The target is an IclR family transcriptional regulator from Alphaproteobacteria: MRRASPILLDLRRNVRERVDLSLFDGQRMVYAARMQSKRETFFATLVGNSVPTTCTSGGWAVMAMLPPTEVDQILDEASLRPLTPRTLTDPQAIRDQVALAREAGHALALEQILMGEVALGVAIPDASGRPIAAIHIAGSLSEWDPEEFRRRNAPLAAEAVRSIMSA

The starting design is a 76-residue minibinder: NKFRNQILQFLSVIESMPNLTPEELKVLQKLFVALMEAQFEEEYGDDDEDEESKEEFDEALKEFKKRHEKIVKRRE

Computed backbone of the complex, before any changes:
Amino acid sequence: MRRASPILLDLRRNVRERVDLSLFDGQRMVYAARMQSKRETFFATLVGNSVPTTCTSGGWAVMAMLPPTEVDQILDEASLRPLTPRTLTDPQAIRDQVALAREAGHALALEQILMGEVALGVAIPDASGRPIAAIHIAGSLSEWDPEEFRRRNAPLAAEAVRSIMSA
Amino acid sequence: NKFRNQILQFLSVIESMPNLTPEELKVLQKLFVALMEAQFEEEYGDDDEDEESKEEFDEALKEFKKRHEKIVKRRE
Repeated sequence: MRRASPILLDLRRNVRERVDLSLFDGQRMVYAARMQSKRETFFATLVGNSVPTTCTSGGWAVMAMLPPTEVDQILDEASLRPLTPRTLTDPQAIRDQVALAREAGHALALEQILMGEVALGVAIPDASGRPIAAIHIAGSLSEWDPEEFRRRNAPLAAEAVRSIMSA
Repeated sequence: NKFRNQILQFLSVIESMPNLTPEELKVLQKLFVALMEAQFEEEYGDDDEDEESKEEFDEALKEFKKRHEKIVKRRE
């Protein structure tokens, strides 16, 4: 009897880092589920809490699926306060990250919420193509080069999302 | 039962987001179930002989789907 998607099981088995599901709520990404890392390499936001859409890899991936006018509205209404010394607070810098995410199909965020964290995000659309959620993979910069983190995890996350949407 | 705790946390989050549409909730149900199934399979595997854990997981998912569907119907 088949219990789990082979692709999602492959994601779980091959991604050793923290995997989160967040829900898109305009200004906030709300953490709704977590697959705990086997290594405790950083502090994590608890399920039920939220973070600004403008400063997360999942939020950037979601904005990459939105019309430019909605991206502008999110940025115009955002407080854009730094959570770390590295948090992007310039709307144009955030737009540049959203444009990179649109082109790549995923977003990569360095130290936006937590110093020492690298995070990769892939948005999950509904049937109409509108983004409703994101998968986040978060790891430690003490263990990862950022581009190696991207190369390793982006295909796994993207394939997992495509598999869920085609099922 | 860790799966029941994850289920309760997920349901609490979607209850706190009243603007989620029935269509969005249906996508999120599929996603959450798929994630829980992958997590269960990783911890117990296909060759696991622990039938009690499998039965508990199956019952937890069945209860989740019932509760989730009630939320969907309230928003229709």

The site centres on hydrophobic strands of the target, which carry Leu21, Leu23, Ala32, Ile124 and Ile132. Target helices add Leu8, Leu9 and Ile164, and charge comes from Arg3, Arg12, Arg13 and Asp126. The binder lays its second helix across this surface, while its first helix meets the target around Ala32 and Val47. All structures and binding effects described here are computed predictions, not laboratory measurements. Each step is compared with the baseline, the best design so far.

Step 1 combines Q9H, E37H and E42I, which are predicted to leave binding unchanged. Binder His9 trades contact with target Val47 for contact with Ala32 and a backbone hydrogen bond to Tyr31. Binder His37 loses target Arg3, and binder Ile42 gives up salt bridges to target Arg13 and Lys38 while reaching Met35. Gains and losses may cancel, and the starting design remains the baseline.

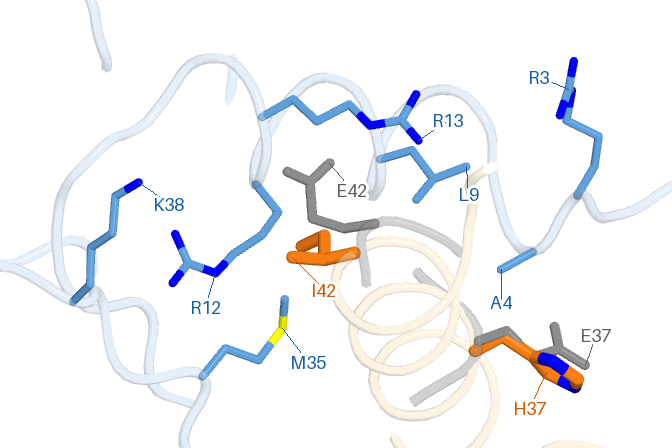
E42I and E37H near target Arg3, Arg12, Arg13 and Met35, with old side chains gray, new ones orange and target residues blue. Here and below, any dashes link polar atoms that lie close in one sampled model; some don't hold up in repeat predictions, and the text doesn't count them.

In step 2, V27T seems binding-neutral in the prediction. Threonine has valine's branched shape and rests against target Ile132 in the same way, which may be why this second-helix position accepts a hydroxyl. The substitution is not kept.

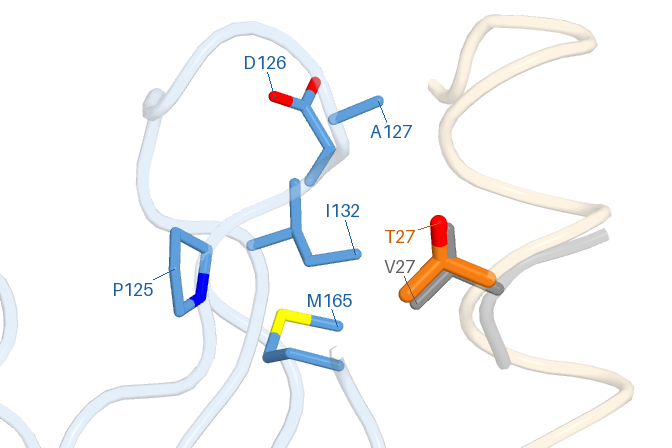
V27T beside target Ile132 and Met165.

Step 3, V13M, is expected to weaken binding greatly. The longer first-helix side chain still touches target Ala32 and reaches Val47, but the binder shifts, losing the hydrogen bond from its Gln6 and the contact between its Leu28 and target Ile132. Methionine probably needs more room than this position offers, so valine stays.

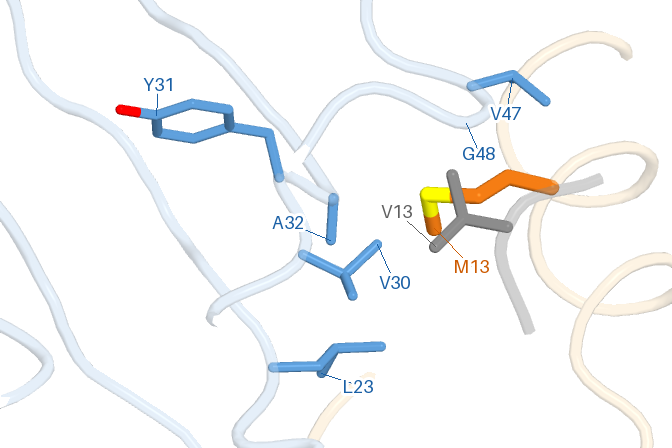
V13M among target Val30, Ala32 and Val47.

For the L28K variant of step 4, predicted affinity declines sharply. Binder Leu28 lies against target Leu23 and Ile132. Lysine keeps the first contact but replaces the second with a backbone hydrogen bond, probably poor compensation for placing a charge among hydrophobic side chains. Leucine is retained.

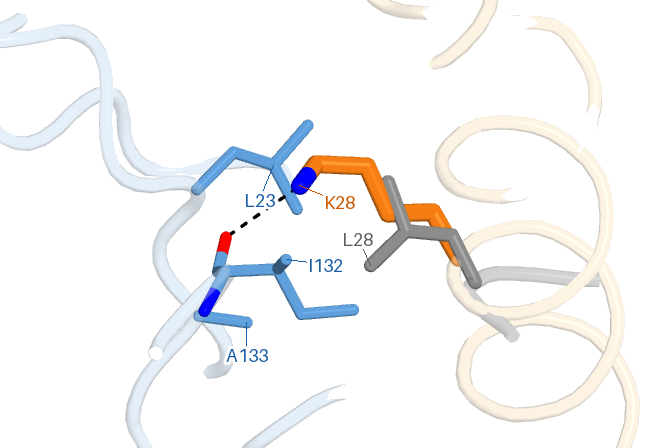
L28K with target Leu23, Ile132 and Ala133.

In step 5, L35A, E37K and E41H together are a large loss for modelled binding. Binder Ala35 touches target Met35 instead of Leu21, and binder Lys37 only grazes the target. Although binder His41 gains a hydrogen bond to target Arg13, the binder moves and the set is discarded. Losing leucine's hydrophobic bulk is a plausible cause, but it is not tested alone.

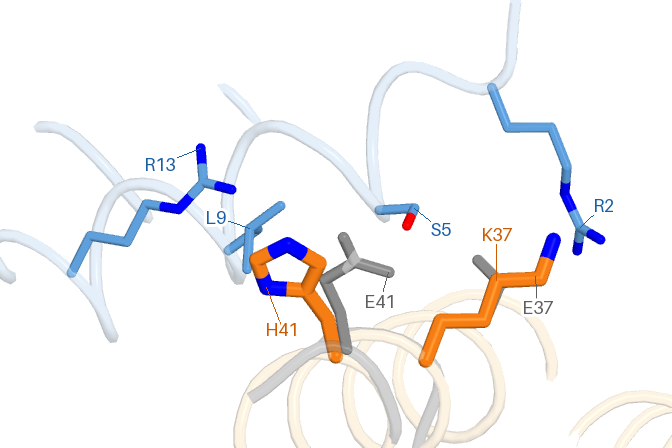
E41H and E37K near target Ser5, Leu9 and Arg13, with the old binder overlaid on the new pose.

Step 6, Q6D, leaves computed binding unchanged and is not adopted. The shorter aspartate loses glutamine's hydrogen bond to the backbone of target Arg34, while binder Gln39 gains bonds to target Arg12 and Gln36. The original bond appears dispensable or replaceable.

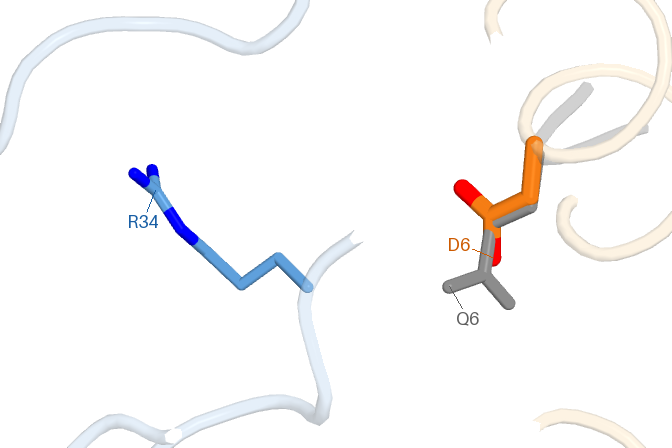
Q6D beside target Arg34.

In step 7, E37K looks neutral for predicted binding. Lysine loses contact with target Arg3 but stays against Ala4, whose backbone gains a hydrogen bond with binder Glu41. Tolerance of a reversed charge suggests that electrostatics matter little here. The baseline stands.

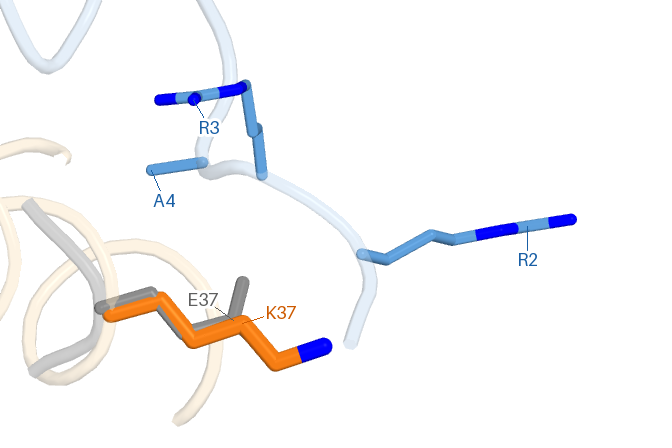
E37K near target Arg2, Arg3 and Ala4.

Step 8 brings I14L, F32V and A38I, and the expectation is much weaker binding. Binder residue 14 remains at the fringe of the interface, while binder Val32 loses the ring's contact with target Ala33. Binder Ile38 spreads across target Leu8, Leu9 and Arg12, and the binder's nearby Glu42 loses its salt bridges. A gap at 32 or crowding at 38 could be responsible, and the set is dropped.

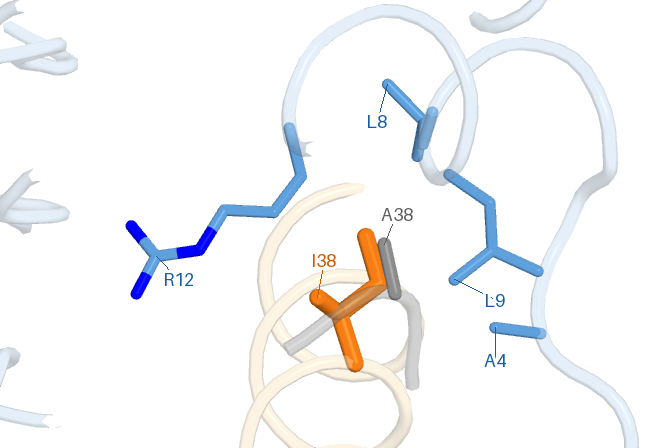
A38I among target Ala4, Leu8, Leu9 and Arg12.

With Q9D, V13L and V27Q in step 9, predicted affinity declines. Binder Asp9 still meets target Val47, binder Leu13 adds target Val30 and Val47, and binder Gln27 bonds to the backbone of target Pro125. However, binder Met17, Leu28 and Leu31 lose hydrophobic contacts, perhaps because the larger side chains hold them away. None of the substitutions is kept.

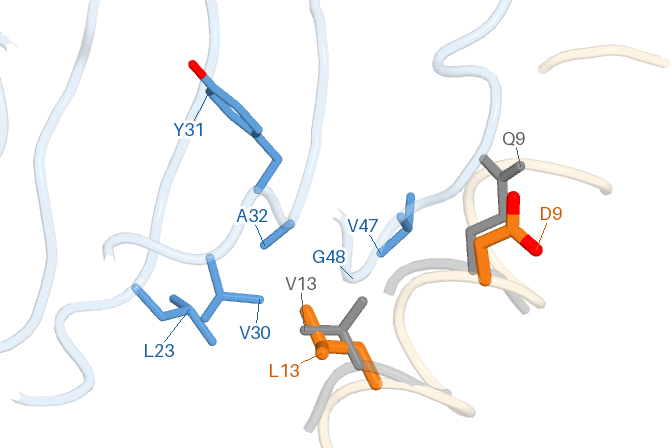
V13L and Q9D near target Val30, Ala32 and Val47.

In step 10, Q6W, K30Y and L31A are jointly binding-neutral in the model, so the baseline holds. Binder Trp6 finds no lasting partner, and binder Ala31 loses target Leu21 and Ile124. Meanwhile binder Tyr30 settles against target Ile164 and Ala167, and binder Leu35 gains target Leu8 and Ile135. This added packing may offset the smaller residue at 31.

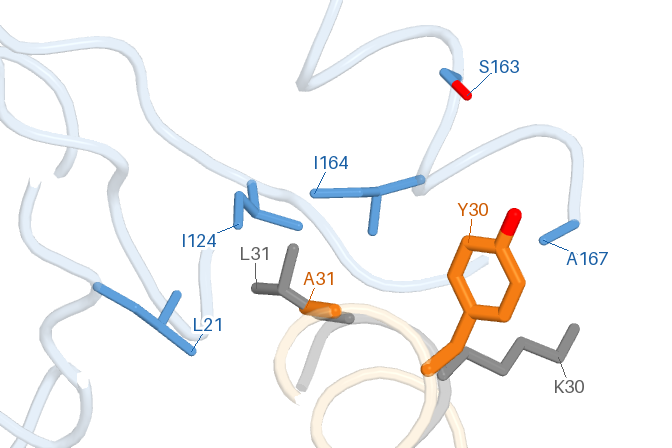
L31A and K30Y with target Leu21, Ile124, Ile164 and Ala167.

Step 11, E37A, is predicted to leave binding as it is. Alanine loses target Arg3 but still touches Ala4. As with lysine, the glutamate's carboxylate seems unnecessary, though removing it earns no place in the baseline.

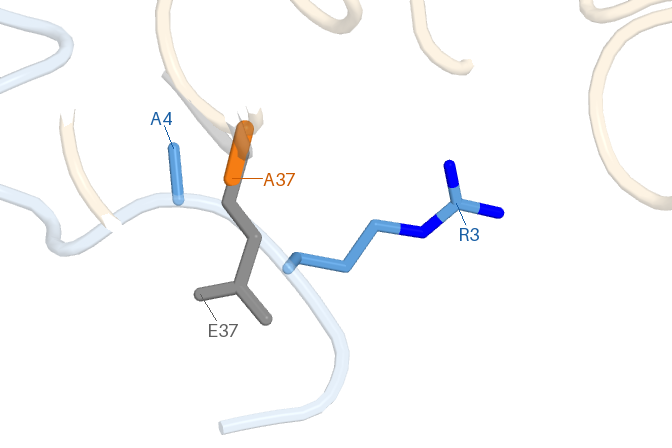
E37A beside target Arg3 and Ala4.

In step 12, L31R appears to hurt modelled binding severely and is rejected. Leucine sits among target Leu21, Ile124 and Ile164, whereas the arginine variant cannot be placed reliably, so its contacts are unknown. The likely difficulty is fitting a long, charged side chain into a hydrophobic pocket.

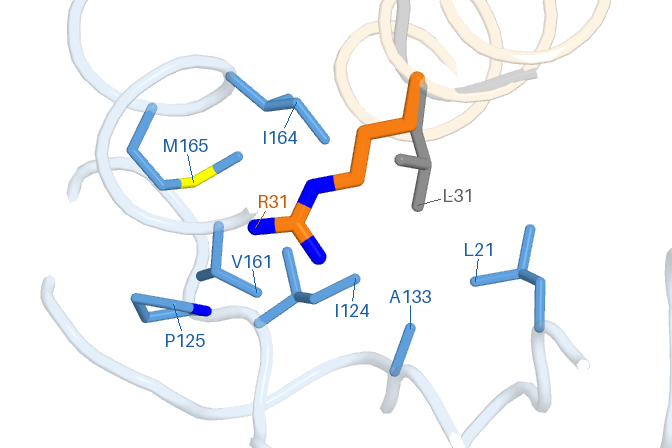
L31R overlaid on the earlier pose, among target Leu21, Ile124 and Ile164.

Step 13, E24Q, is expected to strengthen binding. Binder Glu24, early in the second helix, holds a negative charge close to target Asp126. Glutamine is similar in size but neutral, and it hydrogen-bonds to that aspartate while staying against target Ile132. Turning repulsion into attraction probably explains the gain, and E24Q enters the baseline.

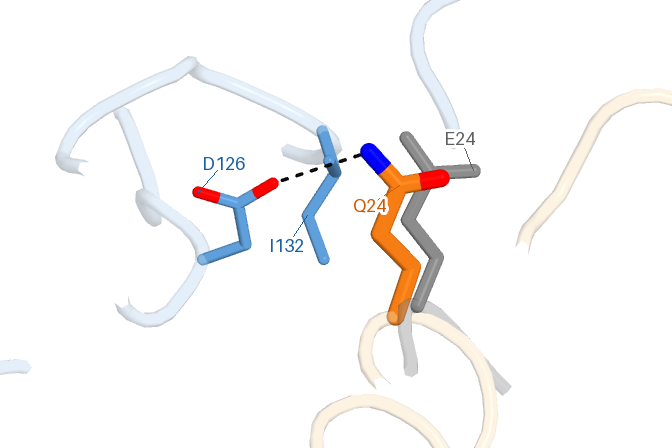
E24Q beside target Asp126 and Ile132.

For the V27T, E42I and D46V variant of step 14, computed affinity holds steady. Binder Thr27 keeps target Ile132 but loses Met165, and binder Ile42 keeps target Arg12 without the salt bridge to Arg13. In the binder's loop, Val46 makes no stable contact. The salt bridge again seems expendable, but the set is not carried forward.

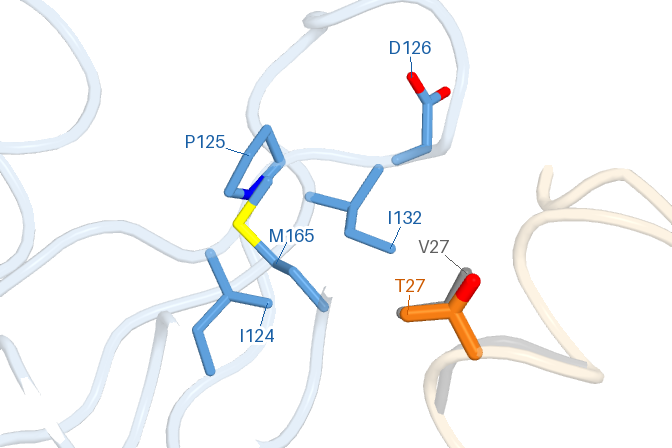
V27T near target Ile124, Ile132 and Met165.

In step 15, F3I, L31V and E42I are a predicted gain for binding. Binder residue 3 has no stable target contact before or after. Binder Val31 preserves leucine's contacts with target Leu21, Ile124 and Ile164, while binder Ile42 exchanges a salt bridge for packing across target Leu9, Arg12 and Arg13. Binder Ala34 and Leu35 also reach target Ile164 and Ile135, respectively. The smaller valine may let the helix settle, and isoleucine may suit the arginines' nonpolar stems, but no single substitution can be credited. All three join the baseline.

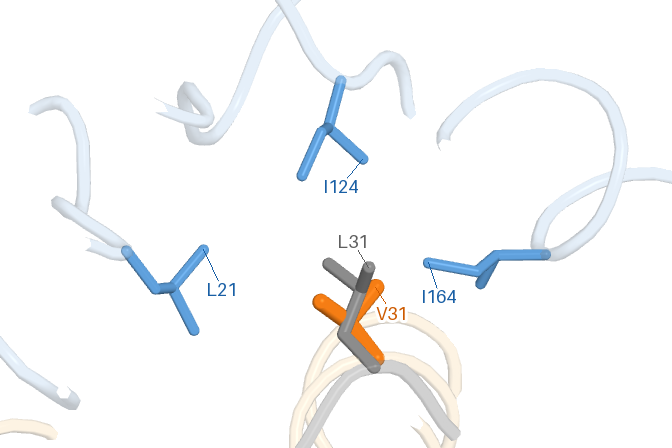
L31V among target Leu21, Ile124 and Ile164.

Step 16 introduces V27T, E43T and D46V, which leave modelled binding unchanged and are set aside. Binder Thr27 touches target Ile132 and Met165 just as valine does, and binder positions 43 and 46 engage the target in neither form.

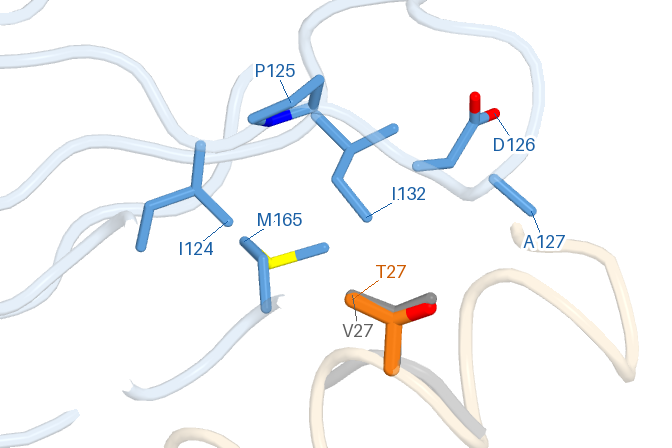
V27T with target Pro125, Ile132 and Met165.

In step 17, F10Y, L28V and F32R seem to hurt predicted binding badly. Binder residue 10 moves from target Ala32 to Val47, and binder Val28 loses target Ile132. Binder Arg32 leaves target Ala33 for Phe43 and a backbone hydrogen bond to Ala32. The whole binder shifts, suggesting that its hydrophobic fit is disturbed, although the individual effects cannot be separated. The baseline is retained.

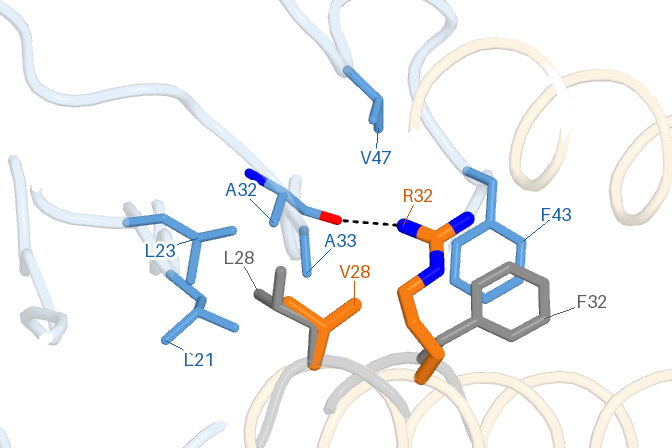
L28V and F32R near target Leu23, Ala32, Ala33 and Phe43, with the old binder overlaid on the new pose.

Step 18 applies V27T alone, and binding is expected to stay the same. Contacts with target Ile132 and Met165 persist, again suggesting that a small branched side chain suffices. Valine remains.

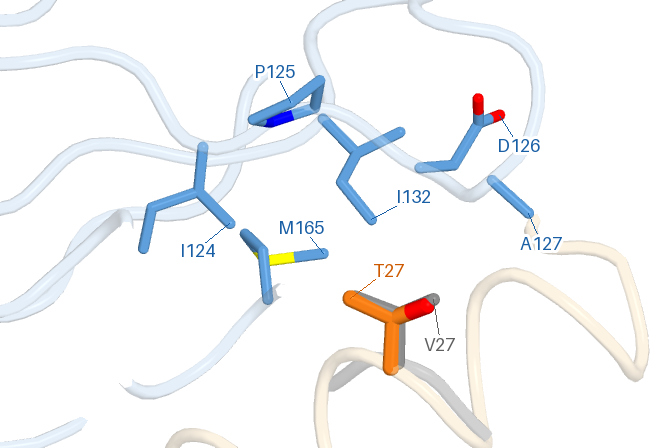
V27T alongside target Asp126, Ile132 and Met165.

The best design overall comes from step 15. It carries F3I, E24Q, L31V and E42I, has a confidently modelled interface, and is predicted to bind better than the start: NKIRNQILQFLSVIESMPNLTPEQLKVLQKVFVALMEAQFEIEYGDDDEDEESKEEFDEALKEFKKRHEKIVKRRE

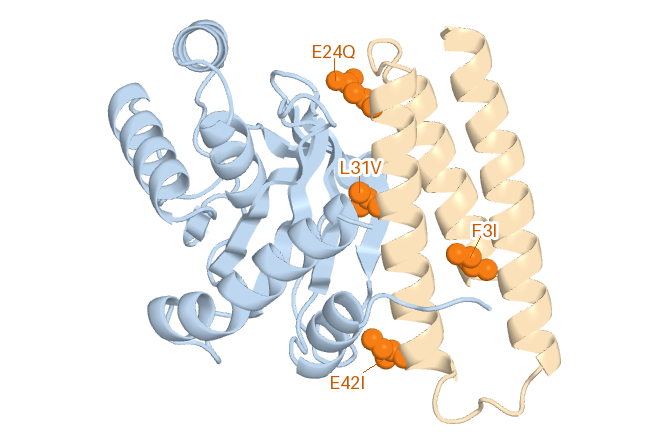
The final complex, with the target pale blue, the binder pale orange and the substituted side chains as orange spheres.

For this target, the predictions favor a closely fitted hydrophobic face built from binder Phe10, Val13, Leu28, Val31, Phe32 and Leu35. The evidence is most direct at 13, where valine fares better than methionine, and at 28 and 31, where a positive charge is very costly. Support for keeping binder Phe10, Phe32, Leu35 and the small Ala38 comes only from combined substitutions.

At the ends of that face, the predictions favor a neutral hydrogen-bonding residue at binder position 24, opposite target Asp126, and isoleucine at 42 when it accompanies Val31 and Ile3. Binder position 27 accepts valine or threonine, and positions 6 and 37 tolerate varied chemistry. The things to avoid are an acid facing target Asp126, charges on the hydrophobic strands, extra length at binder position 13, and new hydrogen bonds that come at the expense of central packing.